# Substitutions in a minibinder against Escherichia coli YafS

The target was YafS, an uncharacterized protein from Escherichia coli.

Target sequence: MKPARVPQTVVAPDCWGDLPWGKLYRKALERQLNPWFTKMYGFHLLKIGNLSAEINCEACAVSHQVNVSAQGMPVQVQADPLHLPFADKSVDVCLLAHTLPWCTDPHRLLREADRVLIDDGWLVISGFNPISFMGLRKLVPVLRKTSPYNSRMFTLMRQLDWLSLLNFEVLHASRFHVLPWNKHGGKLLNAHIPALGCLQLIVARKRTIPLTLNPMKQSKNKPRIRQAVGATRQCRKPQA

Starting minibinder: MRVIVKFKNGESLVYEQEGPYLSMDALLELDRVGPYNLFYDPDENLAIIPFPSADEDIEEKAKRVSEEYYRQ

Structure prediction before any mutation:
């Protein structure tokens, strides 16, 4: 069978401002992401791609936030996202904000993100919804050669299938921002027909595969936070 | 992997690190000393870290971090 990779290289935008309504999309994503970022802890956040680099992640408590891109300026780490220079299980959070649509091999990119993430690490993915006012503009021949219509827009279900194959636990998957030109994306429409939203967001955790299926065996003296009905106390140590 | 740390004064340090990957903890320690950039070439298995500070004190701290993490 033919490989799934696209033979023609598609140039990703340098920033959200290069996209029609891009600043509105960035703000909408940041609004959706901020509540999730407050739940993420650790030492290293990896922001992969130029659009990821521009996302405001100040709500995230992770202090070492590293921008990685194959090209574009300024980029802290210039590297091919398909061949990251980072060790296995070394980062706590990976952000792929609209990174997959311009990627030559999205499966490999996801495998690299999975490789570098620690157990129970966070993977955050955003992209364009192909079935939306944004996605339908690809039907206009003049527009198909310009960003973002020159990108591959993957359905939410397809991306969820990819994450399932990598054993990610999806905590959130949504579509939002129905009206591209609107500051808030059309609040009424977002509430009633979010499936036509231009933006897709997935928040997932890398599953820890337990070595034992019977976690009730307590061989240590410290409290088990998740054994009781709820978190009675956190006994988690900071990771180096 | 070969790691080359370049300082603004033109000095550079070359390390031959065991293993194919950089330590994120080392990069965090470099970030705490001062801003860094990194260029990675997977075909050459080469990382180049231009450390743009001209401050001699910062360069000494960056050298110590690099030796701790990359001299293997």
């Amino acid at each position: 069978m033919k490989p799934a990779r696209v033979p023609q290289t598609v140039v990703a935008p340098d920033c959200w401002g290069d996209l029609p309504w891009g600043k509105l999309y960035r703000k909408a994503l940041e609004r959706q992401l901020n509540p999730w970022f407050t739940k993420m802890y650790g030492f290293h956040l990896l922001k992969i791609g130029n659009l990821s680099a521009e996302i405001n992640c100040e709500a995230c408590a992770v202090s070492h936030q590293v921008n990685v891109s194959a090209q574009g300026m300024p980029v802290q780490v210039q590297a091919d996202p398909l061949h990251l220079p980072f060790a296995d299980k070394s980062v706590d959070v990976c952000l792929l904000a609209h990174t997959l649509p311009w990627c030559t091999d999205p499966h490999r990119l996801l495998r690299e993100a999975d490789r570098v993430l620690i157990d129970d690490g966070w993977l955050v993915i955003s992209g364009f919804n192909p079935i939306s006012f944004m996605g339908l503009r690809k039907l206009v021949p003049v527009l198909r050669k310009t960003s973002p219509y020159n990108s591959r827009m993957f359905t939410l279900m397809r991306q969820l299938d990819w994450l399932s194959l990598l054993n990610f636990e999806v905590l959130h998957a949504s579509r939002f921002h129905v009206l591209p030109w609107n500051k808030h994306g059309g609040k009424l429409l977002n509430a009633h027909i979010p499936a036509l939203g231009c933006l897709q967001l997935i928040v997932a955790r890398k599953r820890t595969i337990p070595l034992t299926l019977n976690p009730m065996k307590q061989s240590k003296n410290k409290p088990r936070i998740r054994q009781a009905v709820g978190a009675t106390r956190q006994c988690r140590k900071p990771q180096a | 992997m070969r790691v080359i740390v370049k300082f603004k004064n033109g000095e550079s340090l070359v390390y031959e690190q065991e293993g194919p990957y950089l330590s994120m903890d080392a990069l965090l320690e470099l970030d705490r000393v001062g801003p860094y950039n990194l260029f990675y070439d997977p075909d050459e298995n080469l990382a180049i870290i231009p450390f743009p500070s001209a401050d001699e004190d910062i360069e000494e701290k960056a050298k110590r971090v690099s030796e701790e993490y990359y001299r293997q």

All structures and effects on binding described here were computed, and none was measured.

## Phe7→Tyr

The Phe7→Tyr mutant was a poorer predicted binder than the starting design, which remained the reference. Position 7, in the binder's first strand, had no steady contact with YafS with either ring. Elsewhere, binder Leu22 and Met24 gained packing, while Leu28 lost target His44 and Pro42 lost target His83. The added hydroxyl may have disturbed the binder's own packing and so affected the interface indirectly.

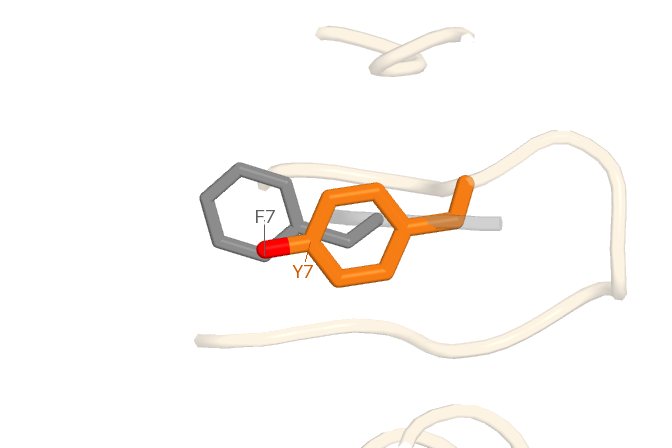
Phe7→Tyr, with the old side chain gray and the new one orange; target residues, blue in close-ups, are too distant to appear here. Throughout, dashed lines are the polar contacts of just the one model drawn; the description keeps to bonds found in a majority of the models.

## Gln17→Leu, Leu28→Arg and Phe39→Tyr

This mutant scored above the reference, and all three substitutions were carried forward. In the binder's first helix, Arg28 lay against target His44 and His64, as leucine had. Arginine can pack with its long stem while its charged tip stays in water, which may suit these partly polar rings. Binder Tyr39 kept the phenylalanine's contact with target Gln78, and position 17 had no steady partner before or after. The binder shifted and its Met24 lost target Ser90. The contacts did not reveal which substitution helped.

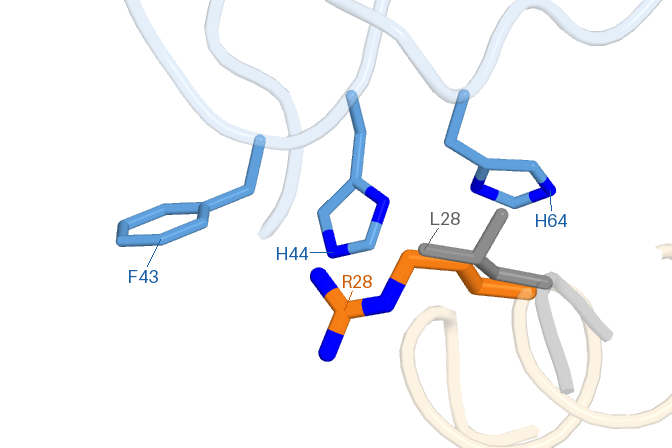
Leu28→Arg beside target Phe43, His44 and His64, with the old binder laid onto the new pose.

## Pro42→Leu

Pro42→Leu was predicted to be harmless but no improvement, and was not kept. Both side chains rested against target His83 from a binder loop, suggesting that the contact did not need proline's rigid ring. In the shifted pose, the binder's first few residues reached target Pro238 and Gln239, while its Arg28 lost His44.

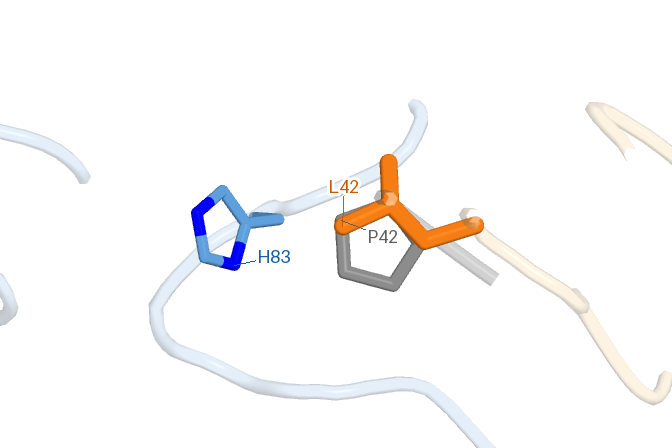
Pro42→Leu next to target His83.

## Glu16→Tyr, Leu38→Tyr and Arg71→Tyr

The triple tyrosine mutant ranked far worse than the reference. Only position 38, in the binder's third strand, was in steady contact with YafS. Like leucine, Tyr38 made backbone hydrogen bonds to target Gln76 and Gln78 and packed against Val77. Although some contacts formed elsewhere, binder Tyr21 lost its hydrogen bond to target Arg115, Leu27 left Phe86, and Pro42 left His83. The larger ring may have displaced the binder, but its effect was not isolated.

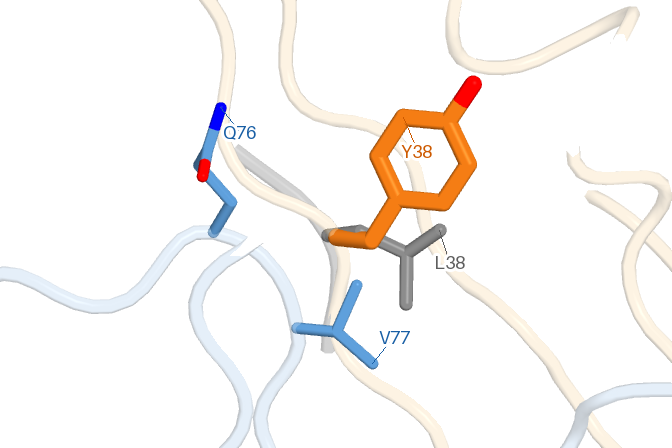
Leu38→Tyr near target Gln76 and Val77, with the old binder superimposed on the new pose.

## Leu13→Glu, Ala47→Thr and Arg71→Ala

The calculation strongly disfavored this combination. None of these binder positions had held a steady contact before. Glu13, in the second strand, now formed a salt bridge with target Arg233, Ala71 grazed Arg236, and Thr47 in the fourth strand had no partner. Meanwhile binder Tyr21 lost its hydrogen bond to target Arg115, and Leu22 and Arg28 lost packing against Pro85 and His44, respectively. A new salt bridge near the target's C-terminus apparently could not offset the other changes.

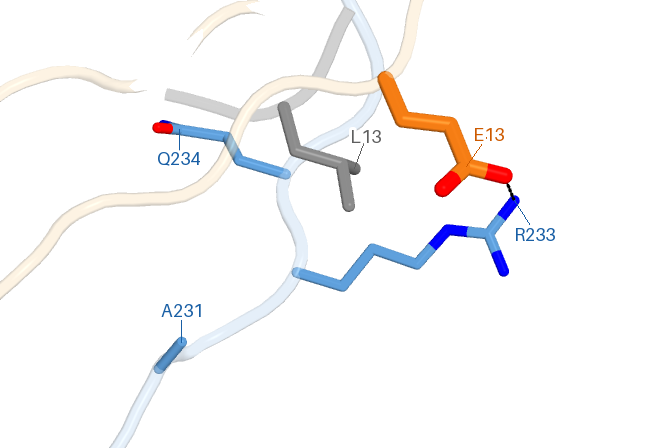
Leu13→Glu with target Ala231, Arg233 and Gln234.

## Gly10→Glu, Tyr70→Gln and Arg71→Asp

This mutant ranked about level with the reference, which was retained. Binder positions 10, in the second strand, and 70 and 71, at the end of the chain, had no lasting target contact in either design. Binder Met24 regained target Ser90 and Asp41 reached Ala4, without predicted benefit. The added negative charge seemed to be tolerated away from the interface.

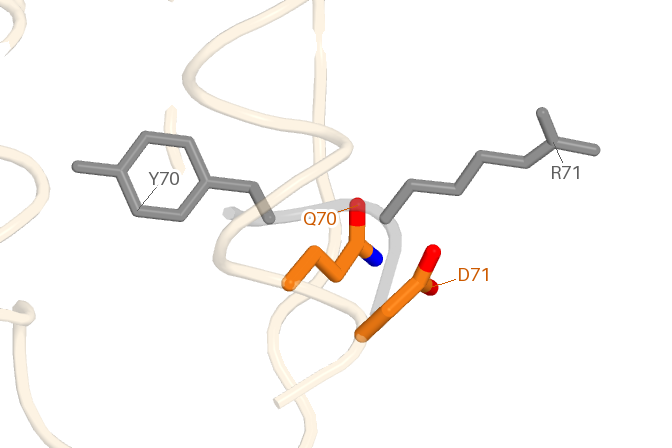
Arg71→Asp and Tyr70→Gln, with the old binder laid onto the new pose and no target residue near enough to draw.

## Pro20→Lys, Arg28→Ser and Tyr39→Glu

Together these substitutions were predicted to be neutral, and none was adopted. The short binder Ser28 still touched target His64 but no longer reached His44, and Glu39 only brushed Gln78, where tyrosine had packed. Loop position 20 stayed out of contact. Binder Asp31 gained packing against target His64, which may have compensated for the losses.

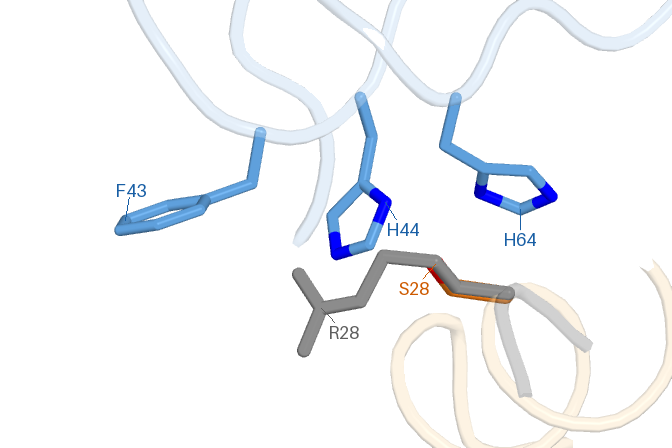
Arg28→Ser beside target Phe43, His44 and His64.

## Gly10→Trp, Pro20→His and Lys63→Trp

The result was a much poorer predicted binder. None of the three positions contacted YafS steadily before or after, yet the pose moved. Binder residues 15 to 17 met target Lys237, while Tyr21 lost its hydrogen bond to Arg115, Arg28 lost His44 and Pro42 lost His83. Glycine and proline both strongly influence backbone shape, so replacing them with aromatic residues may have altered how the binder presented its surface.

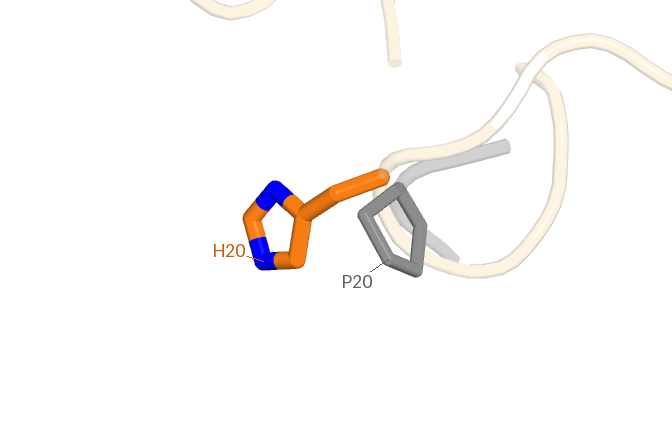
Pro20→His, with the old binder superimposed on the new pose and no target residue within drawing range.

## Tyr15→Phe, Leu38→Ile and Arg71→Lys

This mutant scored below the reference. Binder Ile38 preserved the backbone bonds to target Gln76 and Gln78 and the packing against Val77, while positions 15 and 71 remained without steady partners. Binder Arg28 gained a backbone hydrogen bond to target His64, but His44 lost both its hydrogen bond from Asp25 and its packing from Arg28. Isoleucine branches closer to the backbone than leucine and might have tilted the binder, although any of these conservative substitutions could have contributed.

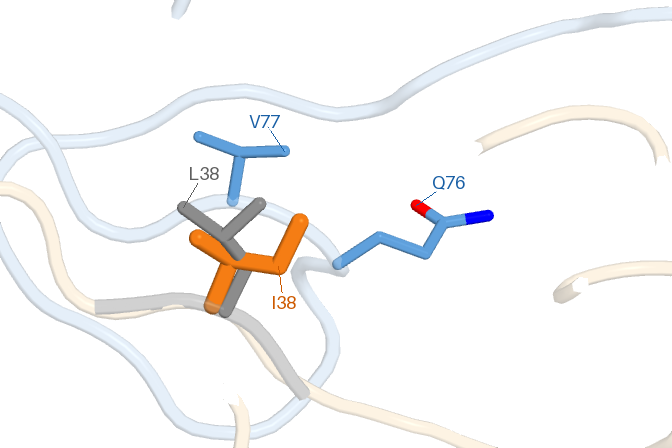
Leu38→Ile near target Gln76 and Val77.

## Glu18→Met, Tyr36→Ile and Asn37→Gly

The calculation neither favored nor disfavored these loop substitutions, so the reference stood. Binder Met18 packed against target Cys235 and Arg236, where glutamate had made no steady contact. Positions 36 and 37 only skimmed target Gln76 before and after, and Gly37 gave up a faint contact with Val75. Again, additional contacts with the target's C-terminal stretch brought no net gain.

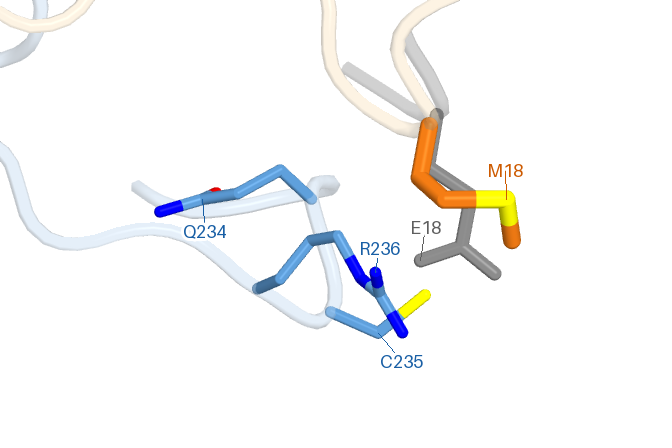
Glu18→Met by target Gln234, Cys235 and Arg236, with the old binder laid onto the new pose.

## Ser12→Ile, Glu44→Asn and Tyr70→Phe

This mutant was a better predicted binder and became the reference. None of the three binder positions touched the target steadily in either form. The pose shifted, and binder Met24 recovered its packing against target Ser90. Isoleucine generally suits strands, so Ile12 may have steadied the binder's sheet, but the loop substitution at 44 or the helix substitution at 70 could also have been responsible.

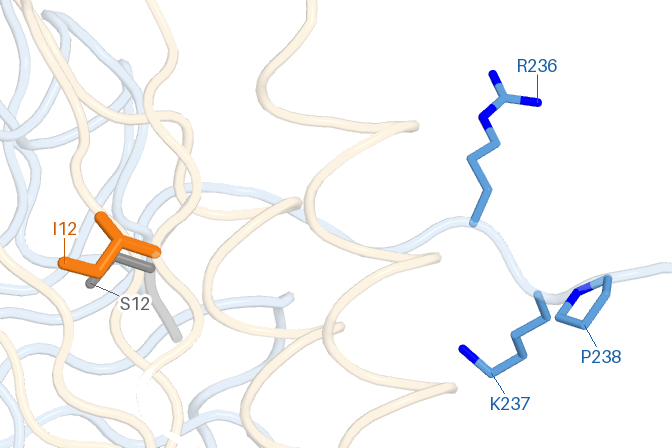
Ser12→Ile, with target Arg236, Lys237 and Pro238 nearby.

## Leu22→Asn, Leu38→Asn and Tyr39→Arg

These substitutions were predicted to be very harmful. In the reference, binder Leu22 had packed against target Pro85 and bonded to its backbone, Leu38 had covered Val77, and Tyr39 had lain against Gln78. The mutant could not be placed reliably on the target, so its contacts were unknown. Exchanging two leucines for polar asparagines plausibly removed the hydrophobic support around both sets of backbone bonds, though Arg39 may have shared in the damage.

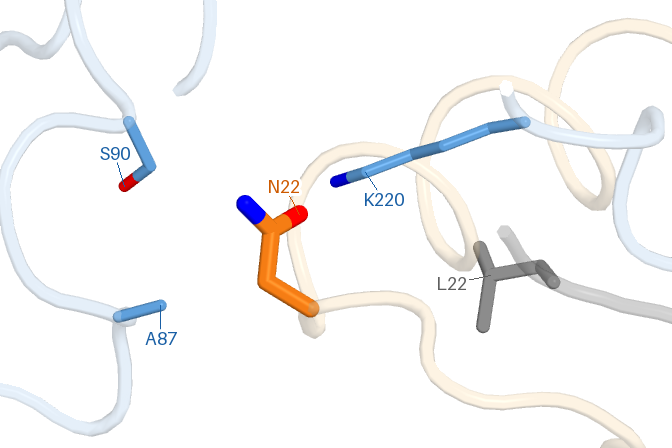
Leu22→Asn with target Ala87, Ser90 and Lys220, the old binder superimposed on the new pose.

## Tyr36→Phe, Ala47→Thr and Asp57→Glu

This mutant scored far below the reference. Binder Phe36 packed against target Gln76 as tyrosine had, Glu57 in the second helix newly grazed Arg236, and position 47 stayed out of contact. The shifted binder lost its Asp25 and Arg28 contacts with target His44 and its Leu38 packing against Val77. Its Arg2 and Lys6 also approached the like charges of target Arg226 and Arg233. Both mutants containing Ala47→Thr had now ranked far worse, hinting that the fold needed a small residue there, but that substitution was never tested alone.

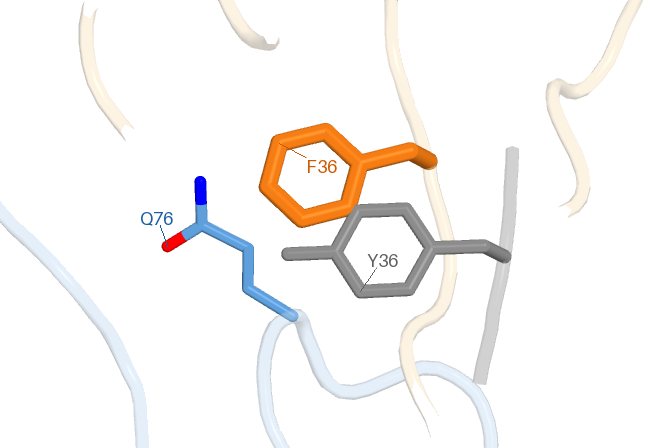
Tyr36→Phe beside target Gln76, with the old binder laid onto the new pose.

## Asp55→Ser

Asp55→Ser was favored by the calculation and joined the reference. Neither residue at this binder loop position held a steady target contact, and although the pose shifted, no contact was gained or lost. The improvement belonged to this one substitution, but the contacts did not explain it.

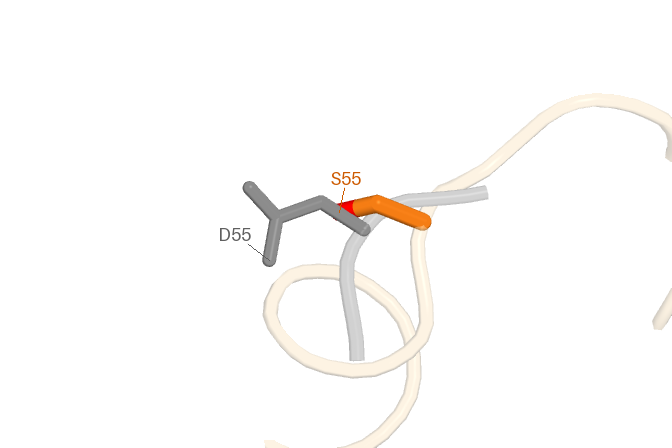
Asp55→Ser, with no target residue close enough to be shown.

## Tyr36→Ser, Asn37→Tyr and Tyr39→Gln

This mutant scored about the same as the reference and was set aside. Binder Ser36 and Gln39 kept only light contact with target Gln76 and Gln78, against which the tyrosines had packed. In exchange, Tyr37 packed against target Val75 and Gln78 and hydrogen-bonded to the latter, whereas asparagine had merely skimmed the surface. Other contacts were traded as the pose moved. The new ring may have made up for the two removed.

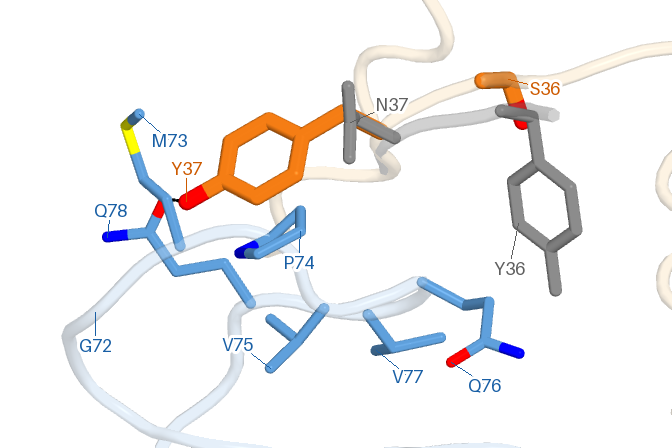
Asn37→Tyr and Tyr36→Ser along the target stretch from Gly72 to Gln78.

## Tyr21→Glu

The Tyr21→Glu mutant ranked worse than the reference. From a binder loop, Tyr21 had packed against target Pro85, Phe86, Ala87 and Arg115 and hydrogen-bonded to that arginine. Glutamate kept the first three contacts and formed a salt bridge with Arg115, but no longer packed against it and sat close to the negative target Asp88. Neighboring binder Leu22 gained a backbone bond to target Ala87 but lost its packing against Pro85. Repulsion and the missing ring probably outweighed the salt bridge.

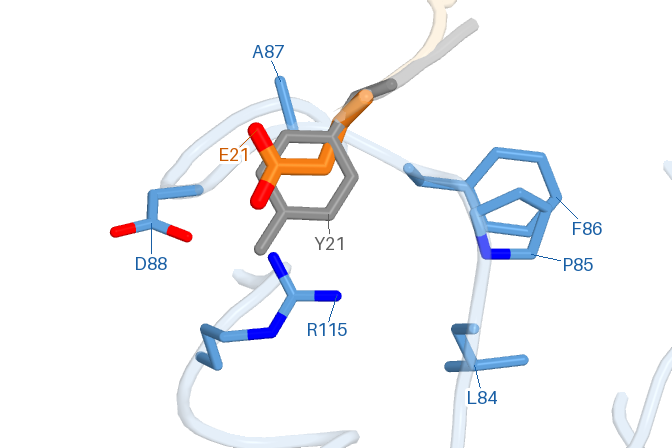
Tyr21→Glu among target Pro85, Phe86, Ala87, Asp88 and Arg115.

## The final design

The best design carried Ser12→Ile, Gln17→Leu, Leu28→Arg, Phe39→Tyr, Glu44→Asn, Asp55→Ser and Tyr70→Phe. It ranked far better than the start, and its interface was predicted with confidence.

Final sequence: MRVIVKFKNGEILVYELEGPYLSMDALRELDRVGPYNLYYDPDNNLAIIPFPSASEDIEEKAKRVSEEYFRQ

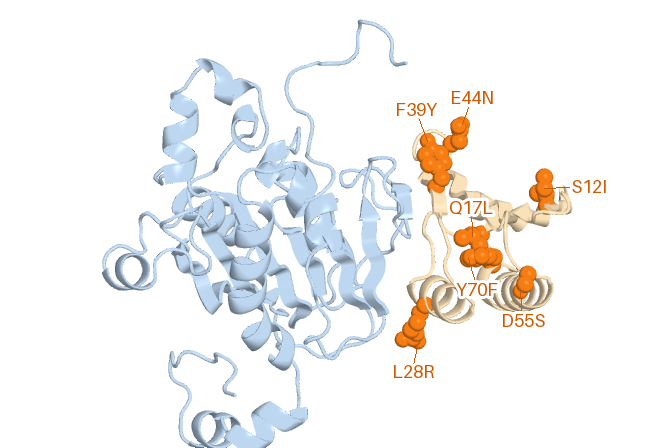
The final complex, with the target pale blue, the binder pale orange and the side chains that differ from the start as orange spheres.

## What the predictions favored against YafS

The predictions favored a binder strand paired through its backbone with target Gln76 and Gln78. Along it, binder Leu38 covered target Val77 and Tyr40 covered Ala79 and Pro85. Leucine appeared the safest choice at 38, since mutants with tyrosine, isoleucine or asparagine there all ranked worse, though each carried other substitutions. Binder positions 36, 37, 39 and 42 accepted varied side chains in at least some combinations.

Around target Pro85 and Phe86, the favored design placed an aromatic, hydrogen-bonding Tyr21 and the hydrophobic Leu22, Met24 and Leu27. Target His44 and His64 were met by the binder's first helix, with a hydrogen bond from Asp25 to His44 and the long Arg28 against both, although serine was tolerated at 28 in one combination. Binder positions 24, 25, 27 and 40 were never varied, so their roles rested on modelled contacts alone.

The predictions argued against glutamate at binder position 21 and tyrosine at 7 and, less certainly, against polar replacements for Leu22 and Leu38, threonine at 47, and the bulky set at 10, 20 and 63. No mutant that added contacts with the target's C-terminal stretch ranked better. The favored mutants kept the main interface largely intact, and most of their substitutions lay outside it.